User: The target is a DUF1573 domain-containing protein from Mucilaginibacter terrenus: MKLIICLLLFSMCSCGVQNTPILLYRSKGIPLIVTKQKISLKQGCHVDIVLKNTGLSALRKVFVDVNYYDASGYYIITTRSNIIDCLKPGQIASFATSAIISDTEPISKALVIPGLM

The starting nanobody, numbered sequentially along its chain, is: EVQLVESGGGLVRAGGSLRLSCAASLRTSPDVTYSMGWFRQDPGKEREFVAAINWYRGITSYPDSVKGRFTISKDNARNAVYLQMNNLKPEDTAVYYCAVFLHRKGSKEPDQYWGQGTQVTVSS

Co-folded model of the target and the binder:
């Protein structure tokens, strides 16, 4: 019965704290700033982030790692985005990665950390 | 400390399969959680993410380049993860590294531990 399933899902959301996860960013001294971000929970946790090079030099082999945590603050998994080969000063690039949830583990926080190879 | 030993690499023809193994020497405690993963690197290129698995819940992640062809799994009894690689292509040729991301409660981010790597070569 589709209506019953929908009501159960709404009840779990209202009681269960299925809020949109908090997306946090730590640049770790790399001159990359966030210009856009999105996190979605459809079929897992999908993180999209757009970064701008605010430095004076090109950045090479730019990626982000995303560390995922549950509501209790326990670490779950780390995923890494695709690598952008060269990001010139002032240039913007998009990064995406996701954690595929094999059961209904709630992700509450995603910490994005840029890296250079 | 964490030590990682990869095995199972080798030479295989395109379309073939290989299974990589990674054994970890880990000390578990209630304050520690971790995930394990596989990365790969060609000489002169950067290390590419291949697969990851959360140890306790089985949450997995793959990039599009390997999704549907590679499967990561774990064996709790052996403290090991496996990478089943099917329908291999020449572009899958690389040194494959096992990694552990270990998070102690209260720390800002997980620590990273890396294995020595195992060579996979896919001939056309």
């Amino acid at each position: 019965m589709k209506l019953i399933i929908c009501l159960l899902l709404f009840s779990m959301c209202s009681c269960g704290v299925q809020n949109t996860p908090i997306l946090l960013y730590r640049s770790k001294g790399i001159p990359l700033i966030v210009t856009k971000q999105k996190i979605s929970l459809k079929q897992g946790c999908h993180v999209d982030i757009v970064l701008k090079n605010t430095g004076l030099s090109a950045l090479r082999k730019v990626f982000v790692d995303v560390n995922y945590y549950d509501a209790s603050g326990y670490y779950i998994i780390t995923t890494r985005s695709n690598i952008i080969d060269c990001l010139k000063p002032g240039q913007i690039a998009s990064f995406a990665t996701s954690a595929i949830i094999s059961d209904t583990e709630p992700i509450s926080k995603a910490l994005v950390i840029p890296g250079l190879m | 400390e964490v030590q990682l030993v990869e095995s199972g690499g080798g030479l295989v023809r395109a379309g073939g399969s290989l299974r990589l193994s990674c054994a970890a020497s880990l000390r578990t405690s209630p304050d520690v959680t971790y995930s394990m993963g596989w990365f790969r690197q060609d000489p002169g290129k950067e290390r590419e993410f291949v697969a990851a698995i959360n140890w306790y819940r089985g949450i997995t992640s793959y990039p599009d380049s390997v999704k549907g062809r590679f499967t990561i799994s774990k064996d709790n009894a052996r403290n090991a993860v496996y990478l089943q690689m099917n329908n291999l292509k020449p572009e899958d040729t690389a040194v494959y590294y096992c990694a552990v991301f270990l998070h102690r409660k209260g720390s800002k981010e997980p620590d990273q531990y890396w294995g020595q790597g195992t060579q996979v070569t896919v001939s056309s």

All structures and mutation effects here are computational predictions, not measurements.

The first variant combines S35R in CDR1 with R57V and I59W in CDR2. Ser35 hydrogen-bonds to target Tyr75 and touches Ile77, Arg57 forms a salt bridge with target Glu105, and Ile59 rests against target Ile101 and Glu105. What happens?

Reply: Predicted binding is far weaker, with no reliable placement of the nanobody, so the starting design remains the running best. Crowding at 35 or 59 and loss of the salt bridge are all plausible causes, but their effects cannot be separated.

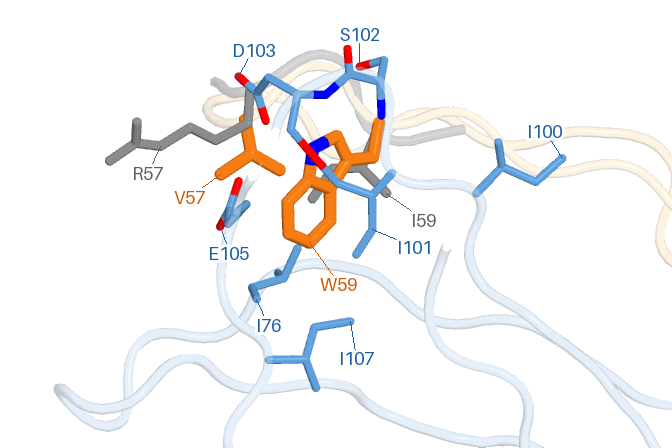
I59W and R57V, overlaid on the earlier pose near target Ile101 and Glu105, with old side chains gray, new ones orange and target residues blue. Throughout, dashed lines are the polar contacts of just the one model drawn; the discussion ignores those that don't recur across predictions.

User: What about G58L in CDR2 with K108E and E109Q in CDR3? Gly58 has no consistent contact. Lys108 lies near target Arg26 and hydrogen-bonds through its backbone to target Tyr69. Glu109 pairs with target Arg26 and Lys28 and touches Ile113.

Reply: The combination is predicted to be beneficial and becomes the running best. Glu108 takes over the salt bridges to target Arg26 and Lys28, keeps the backbone bond and touches Leu111. Gln109 hydrogen-bonds to target Lys28 and still meets Ile113, while Leu58 grazes target Ser102 and Asp103. Replacing repulsion with attraction at 108 may help, though no mutation is tested alone.

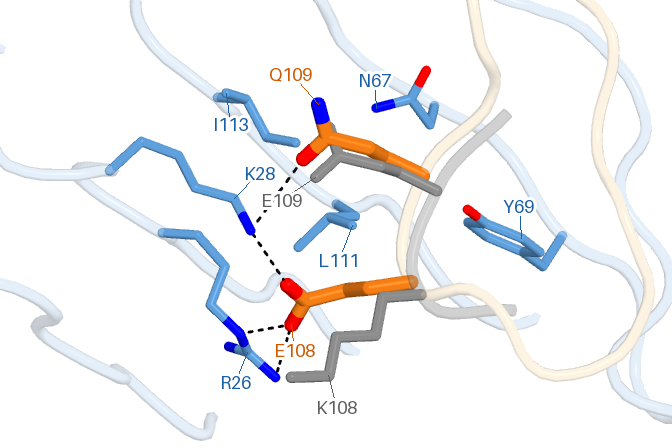
K108E and E109Q beside target Arg26, Lys28, Tyr69, Leu111 and Ile113.

User: How does I53Y fare? Ile53, in CDR2, only brushes target Ile77.

Reply: Predicted binding is weaker, so the mutation is dropped. Tyr53 makes the same faint contact. Binder Trp114 gains contact with target Arg80, but binder Thr60 loses its backbone hydrogen bond to target Ile100, suggesting that the ring disturbs CDR2.

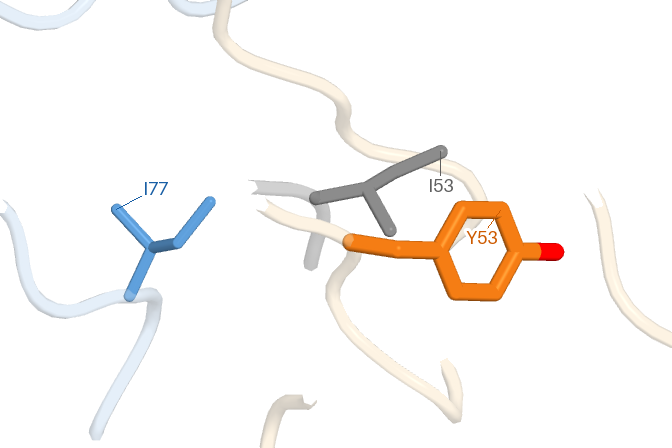
I53Y near target Ile77.

User: And A52H, where the CDR2 alanine sits against target Ile77?

Reply: It is predicted to be strongly deleterious and is discarded. No dependable binding pose emerges. A space that suits a methyl group probably cannot hold a polar ring.

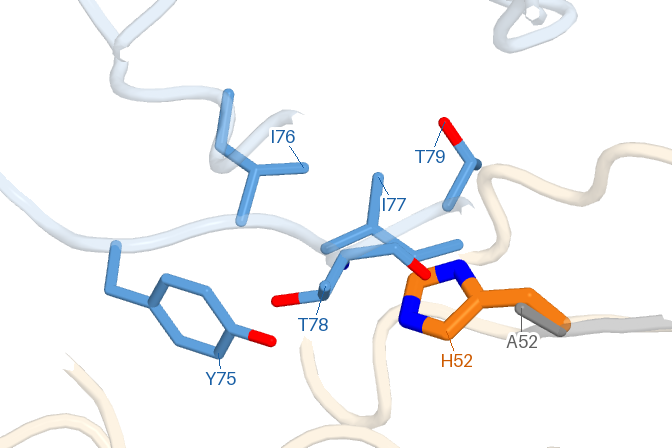
A52H, overlaid on the earlier pose, beside target Tyr75 through Thr79.

User: In CDR3, Phe101 lies against target Thr78. What does F101S do?

Reply: Predicted binding is much weaker, and the running best stands. The complex has no well-defined arrangement, perhaps because serine removes nonpolar bulk that fills the interface or supports the loop.

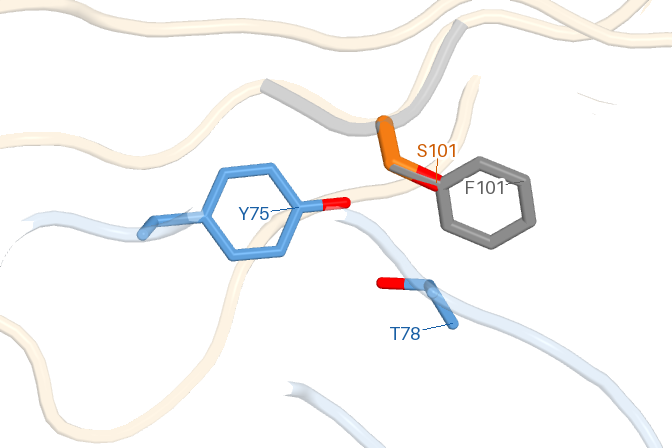
F101S with target Tyr75 and Thr78.

User: What if that phenylalanine against target Thr78 becomes histidine, F101H?

Reply: This is predicted to be deleterious, though less so than serine, and is not kept. His101 touches target Thr78 and also Tyr75. It preserves a ring, but its polarity may suit this spot poorly.

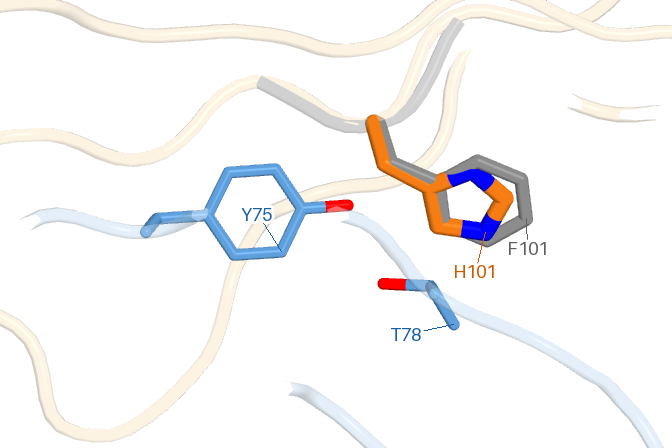
F101H with target Tyr75 and Thr78.

User: Gln109 hydrogen-bonds to target Lys28 and contacts Ile113. How about Q109W?

Reply: Predicted binding weakens, so glutamine stays. Trp109 spreads across target Arg26, Lys28, Leu111 and Ile113, but the salt bridges from binder Glu108 to target Lys28 and from binder Glu46 to target Lys61 disappear. The extra surface seems to come at the expense of charge pairing.

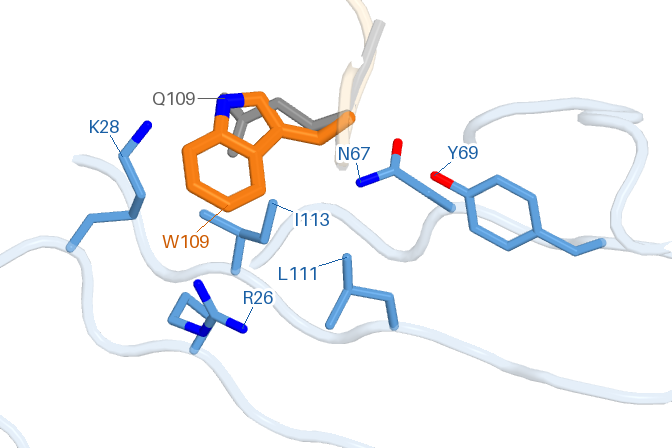
Q109W among target Arg26, Lys28, Leu111 and Ile113.

User: What follows from T60S? Thr60, in CDR2, shares a backbone hydrogen bond with target Ile100.

Reply: The mutation is predicted to be neutral, and the running best keeps threonine. Ser60 only skims target Ile77 and Ile100, without that bond. Neither the methyl group nor this particular bond appears essential.

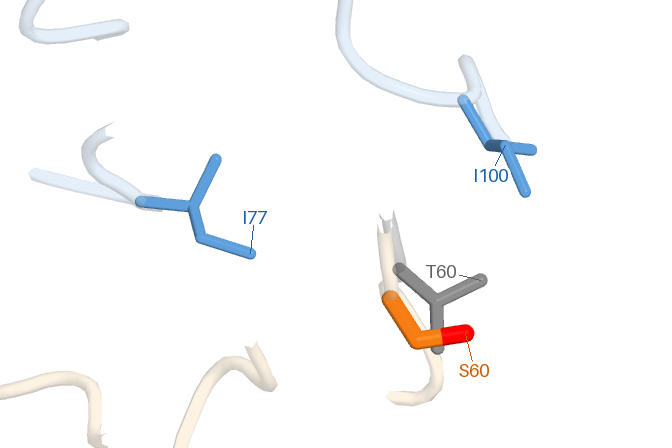
T60S near target Ile77 and Ile100.

User: Ser35 hydrogen-bonds to target Tyr75 and nestles against it and Ile77. What is the effect of S35V?

Reply: Predicted binding is far weaker, and valine is rejected. The nanobody finds no convincing pose. Valine has no hydroxyl for the hydrogen bond, and its branching may also crowd the site.

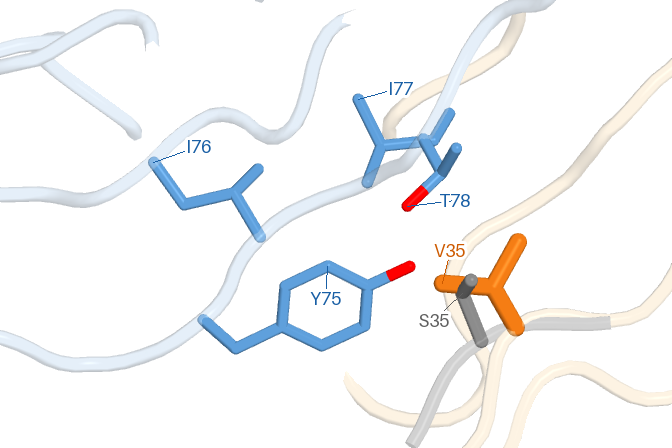
S35V beside target Tyr75 through Thr78.

User: Consider Y34N, I59H and P110F together. Tyr34 in CDR1 grazes target Tyr75, Ile59 now contacts target Ile76, and Pro110 in CDR3 sits against target Asn67 and Tyr75.

Reply: The set is predicted to be highly deleterious and is not carried forward. With no trustworthy pose, the cause is unresolved. It removes an aromatic ring, puts a polar group at a nonpolar contact and replaces a rigid proline, and any of these could matter.

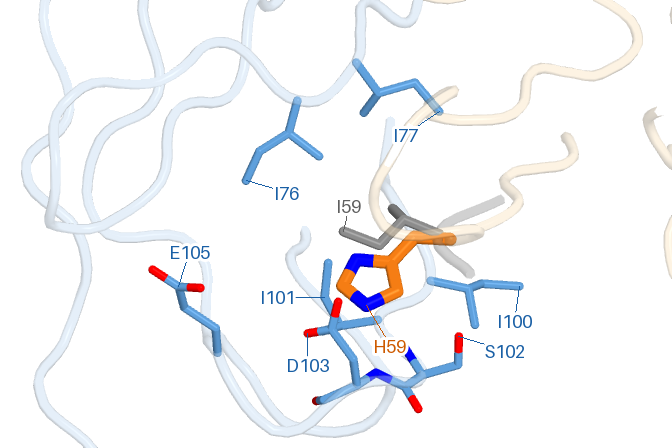
I59H, overlaid on the earlier pose, near target Ile76, Ile77 and Ile101.

User: Tyr56 in CDR2 makes no lasting contact with the target. What does Y56R do?

Reply: Predicted binding is stronger, making this the running best. Arg56 has no lasting contact either, and binder Glu46 and Ser61 lose their interactions with target Lys61 and Ala99, respectively. The contacts do not explain the gain.

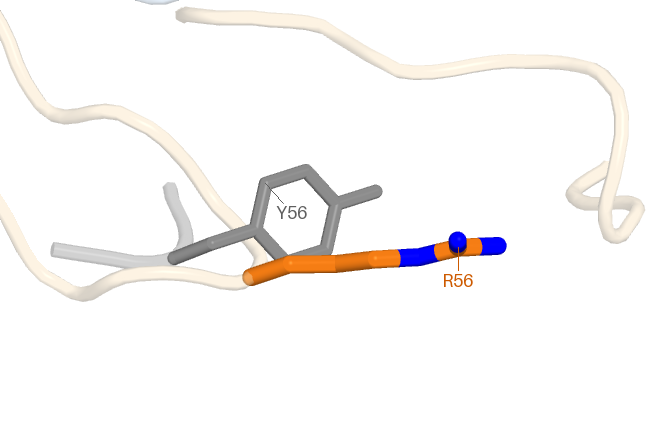
Y56R, with no target residue close enough to be drawn.

User: What about S35A, at the serine that hydrogen-bonds to target Tyr75 and touches Ile77?

Reply: It is predicted to be strongly deleterious, so serine stays. Ala35 still touches both residues but cannot make the hydrogen bond. Binder Arg57 gains interactions, while framework Arg47 and Phe49 lose contact with target Met117 and Thr79. Since small alanine fares badly just as valine does, the hydroxyl is probably what matters.

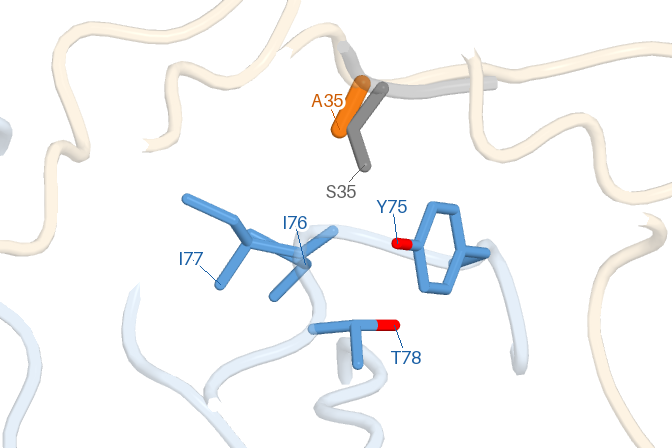
S35A beside target Tyr75 through Thr78.

User: In the running best, the backbone of Thr60 now hydrogen-bonds with target Ser102. How does T60N compare?

Reply: Predicted binding is weaker, and threonine is retained. The backbone of Asn60 pairs with target Ile100 instead, and binder Arg57 gains contact with target Glu105. Threonine makes that same pairing in earlier designs, so the switch alone is an unlikely explanation. Asparagine may suit an extended backbone less well than threonine or serine.

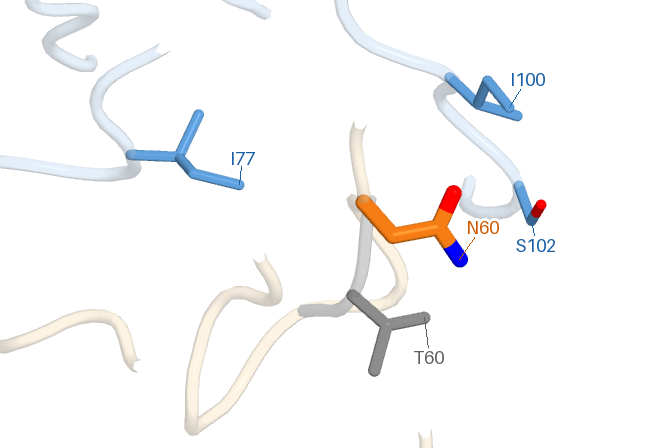
T60N near target Ile77, Ile100 and Ser102.

User: Asn54 in CDR2 touches target Ile76 and hydrogen-bonds to the backbone of target Tyr75 and Ile76. What happens with N54S?

Reply: Predicted binding is far stronger, and this becomes the running best. Ser54 gives up those bonds and lies against target Ile76 and Ile77. Binder Thr33 now bonds to the backbone of target Tyr75, binder Arg57 reaches target Ile76, and binder Glu46 regains its salt bridge to target Lys61. Other interactions go, including one between Arg57 and target Asp70. The smaller side chain may let the loops settle closer.

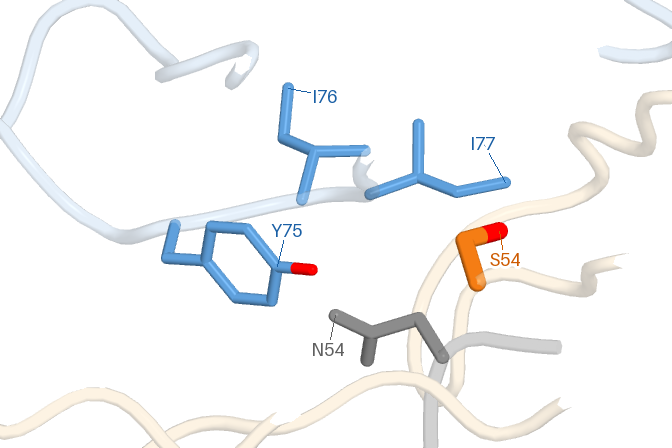
N54S beside target Tyr75, Ile76 and Ile77.

User: And K105Y? Lys105 in CDR3 hydrogen-bonds to the backbone of target Ser72 and rests along Gly73 and Tyr74.

Reply: It is predicted to be neutral and is not adopted. Tyr105 reproduces those contacts, suggesting that the positive charge is dispensable. Binder His103 gains a hydrogen bond to target Tyr69, while binder Thr33 loses its hold on target Tyr74 and Tyr75.

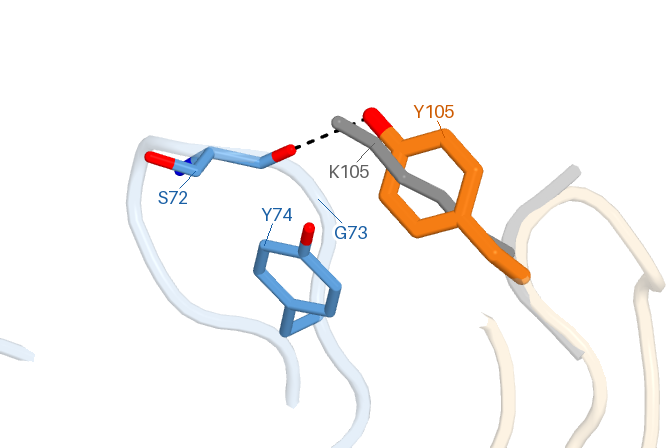
K105Y along target Ser72, Gly73 and Tyr74.

User: Phe101 now contacts target Tyr75 as well as Thr78. What does F101L give?

Reply: Predicted binding is about the same, so phenylalanine stays. Leu101 keeps only the Thr78 contact, and framework Phe39 and Glu46 lose touch with target Arg80 and Lys61. Taken with serine and histidine in an earlier design, this suggests that hydrophobic bulk matters more than aromaticity.

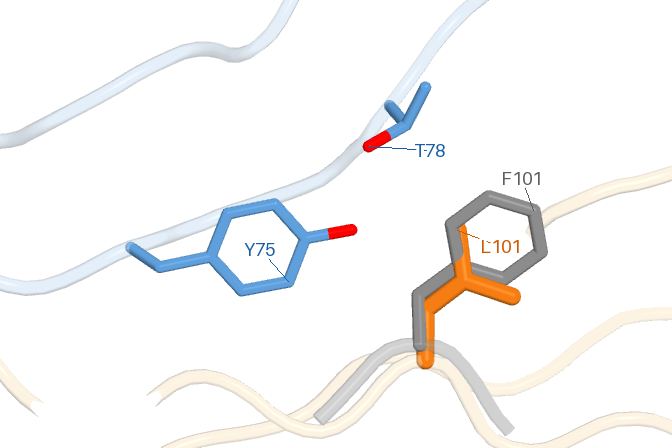
F101L with target Tyr75 and Thr78.

User: What about Q109G, with Gln109 currently resting on target Ile113?

Reply: The change is predicted to be neutral, leaving the running best as it is. Gly109 lightly touches target Asn67 and Tyr69, and binder Glu108 loses some close contact with target Arg26. The side chain at 109 seems to contribute little, even though bulky tryptophan is unfavorable.

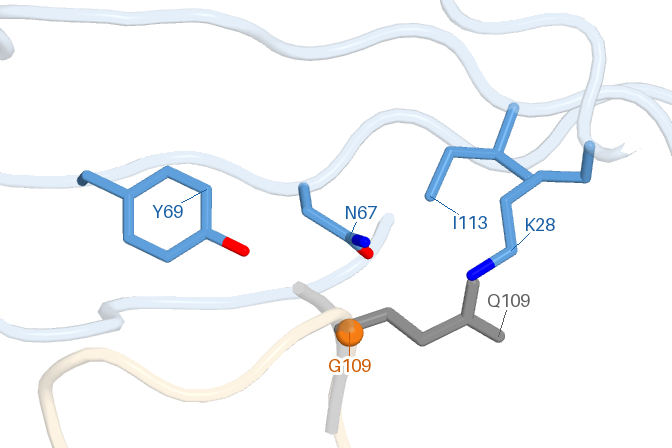
Q109G near target Lys28, Asn67, Tyr69 and Ile113.

User: Pro30 in CDR1 makes only glancing contact with target Tyr74. How does P30L fare?

Reply: Predicted binding is essentially unchanged, and proline stays. Leu30 is just as peripheral, which probably explains the tolerance, although binder Thr33 and Lys105 lose their hydrogen bonds to the target backbone.

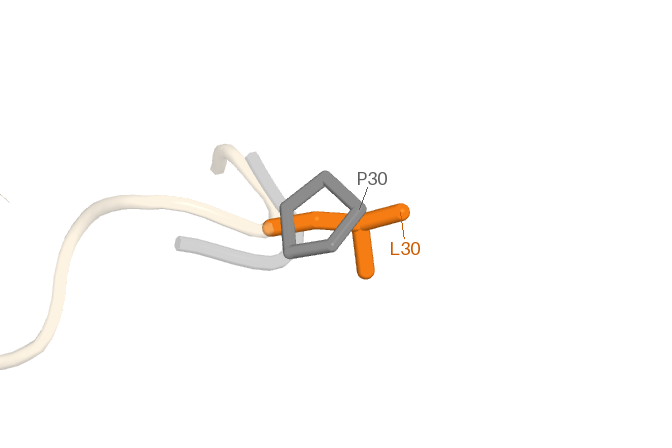
P30L, with no target residue near enough to be drawn.

User: Which design is best overall, and what does this target want from a binder?

Reply: The best carries N54S, Y56R, G58L, K108E and E109Q, and its predicted binding is far stronger than that of the start, with a confidently modelled interface: EVQLVESGGGLVRAGGSLRLSCAASLRTSPDVTYSMGWFRQDPGKEREFVAAISWRRLITSYPDSVKGRFTISKDNARNAVYLQMNNLKPEDTAVYYCAVFLHRKGSEQPDQYWGQGTQVTVSS

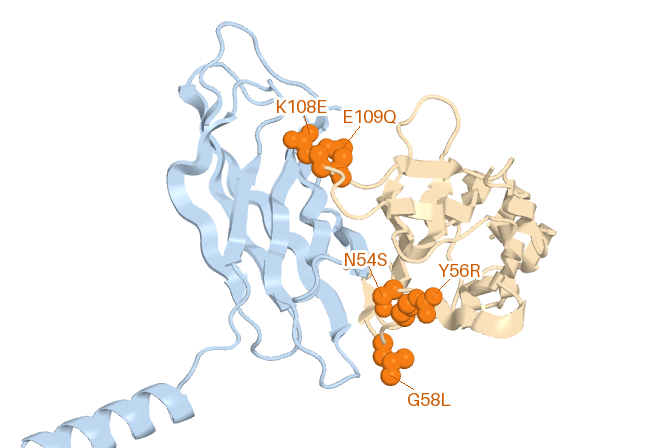
The whole final complex, with the target pale blue, the binder pale orange and the side chains that differ from the start as orange spheres.

The predictions favor a close fit around target Tyr75 through Thr78. On the binder, that means a serine hydroxyl at 35, small residues at 52 and 54, and hydrophobic bulk at 101, either phenylalanine or leucine. They also favor glutamate at 108, facing target Arg26 and Lys28, and leucine at 58, although these only appear together and alongside Gln109. Arginine at 56 is favored for reasons that remain unclear.

In the modelled complex, the backbones of binder Leu58 and Thr60 pair with target Ser102 and Ile100, binder Ile59 sits among target Ile77, Ile101 and Ile107, and binder Arg57 forms a salt bridge with target Asp103. Position 60 accepts threonine or serine, and positions 30, 105 and 109 show some latitude.

The predictions argue against removing the hydroxyl at 35, placing rings at 52, 53 or 109, making 101 polar, or putting asparagine at 54 or 60.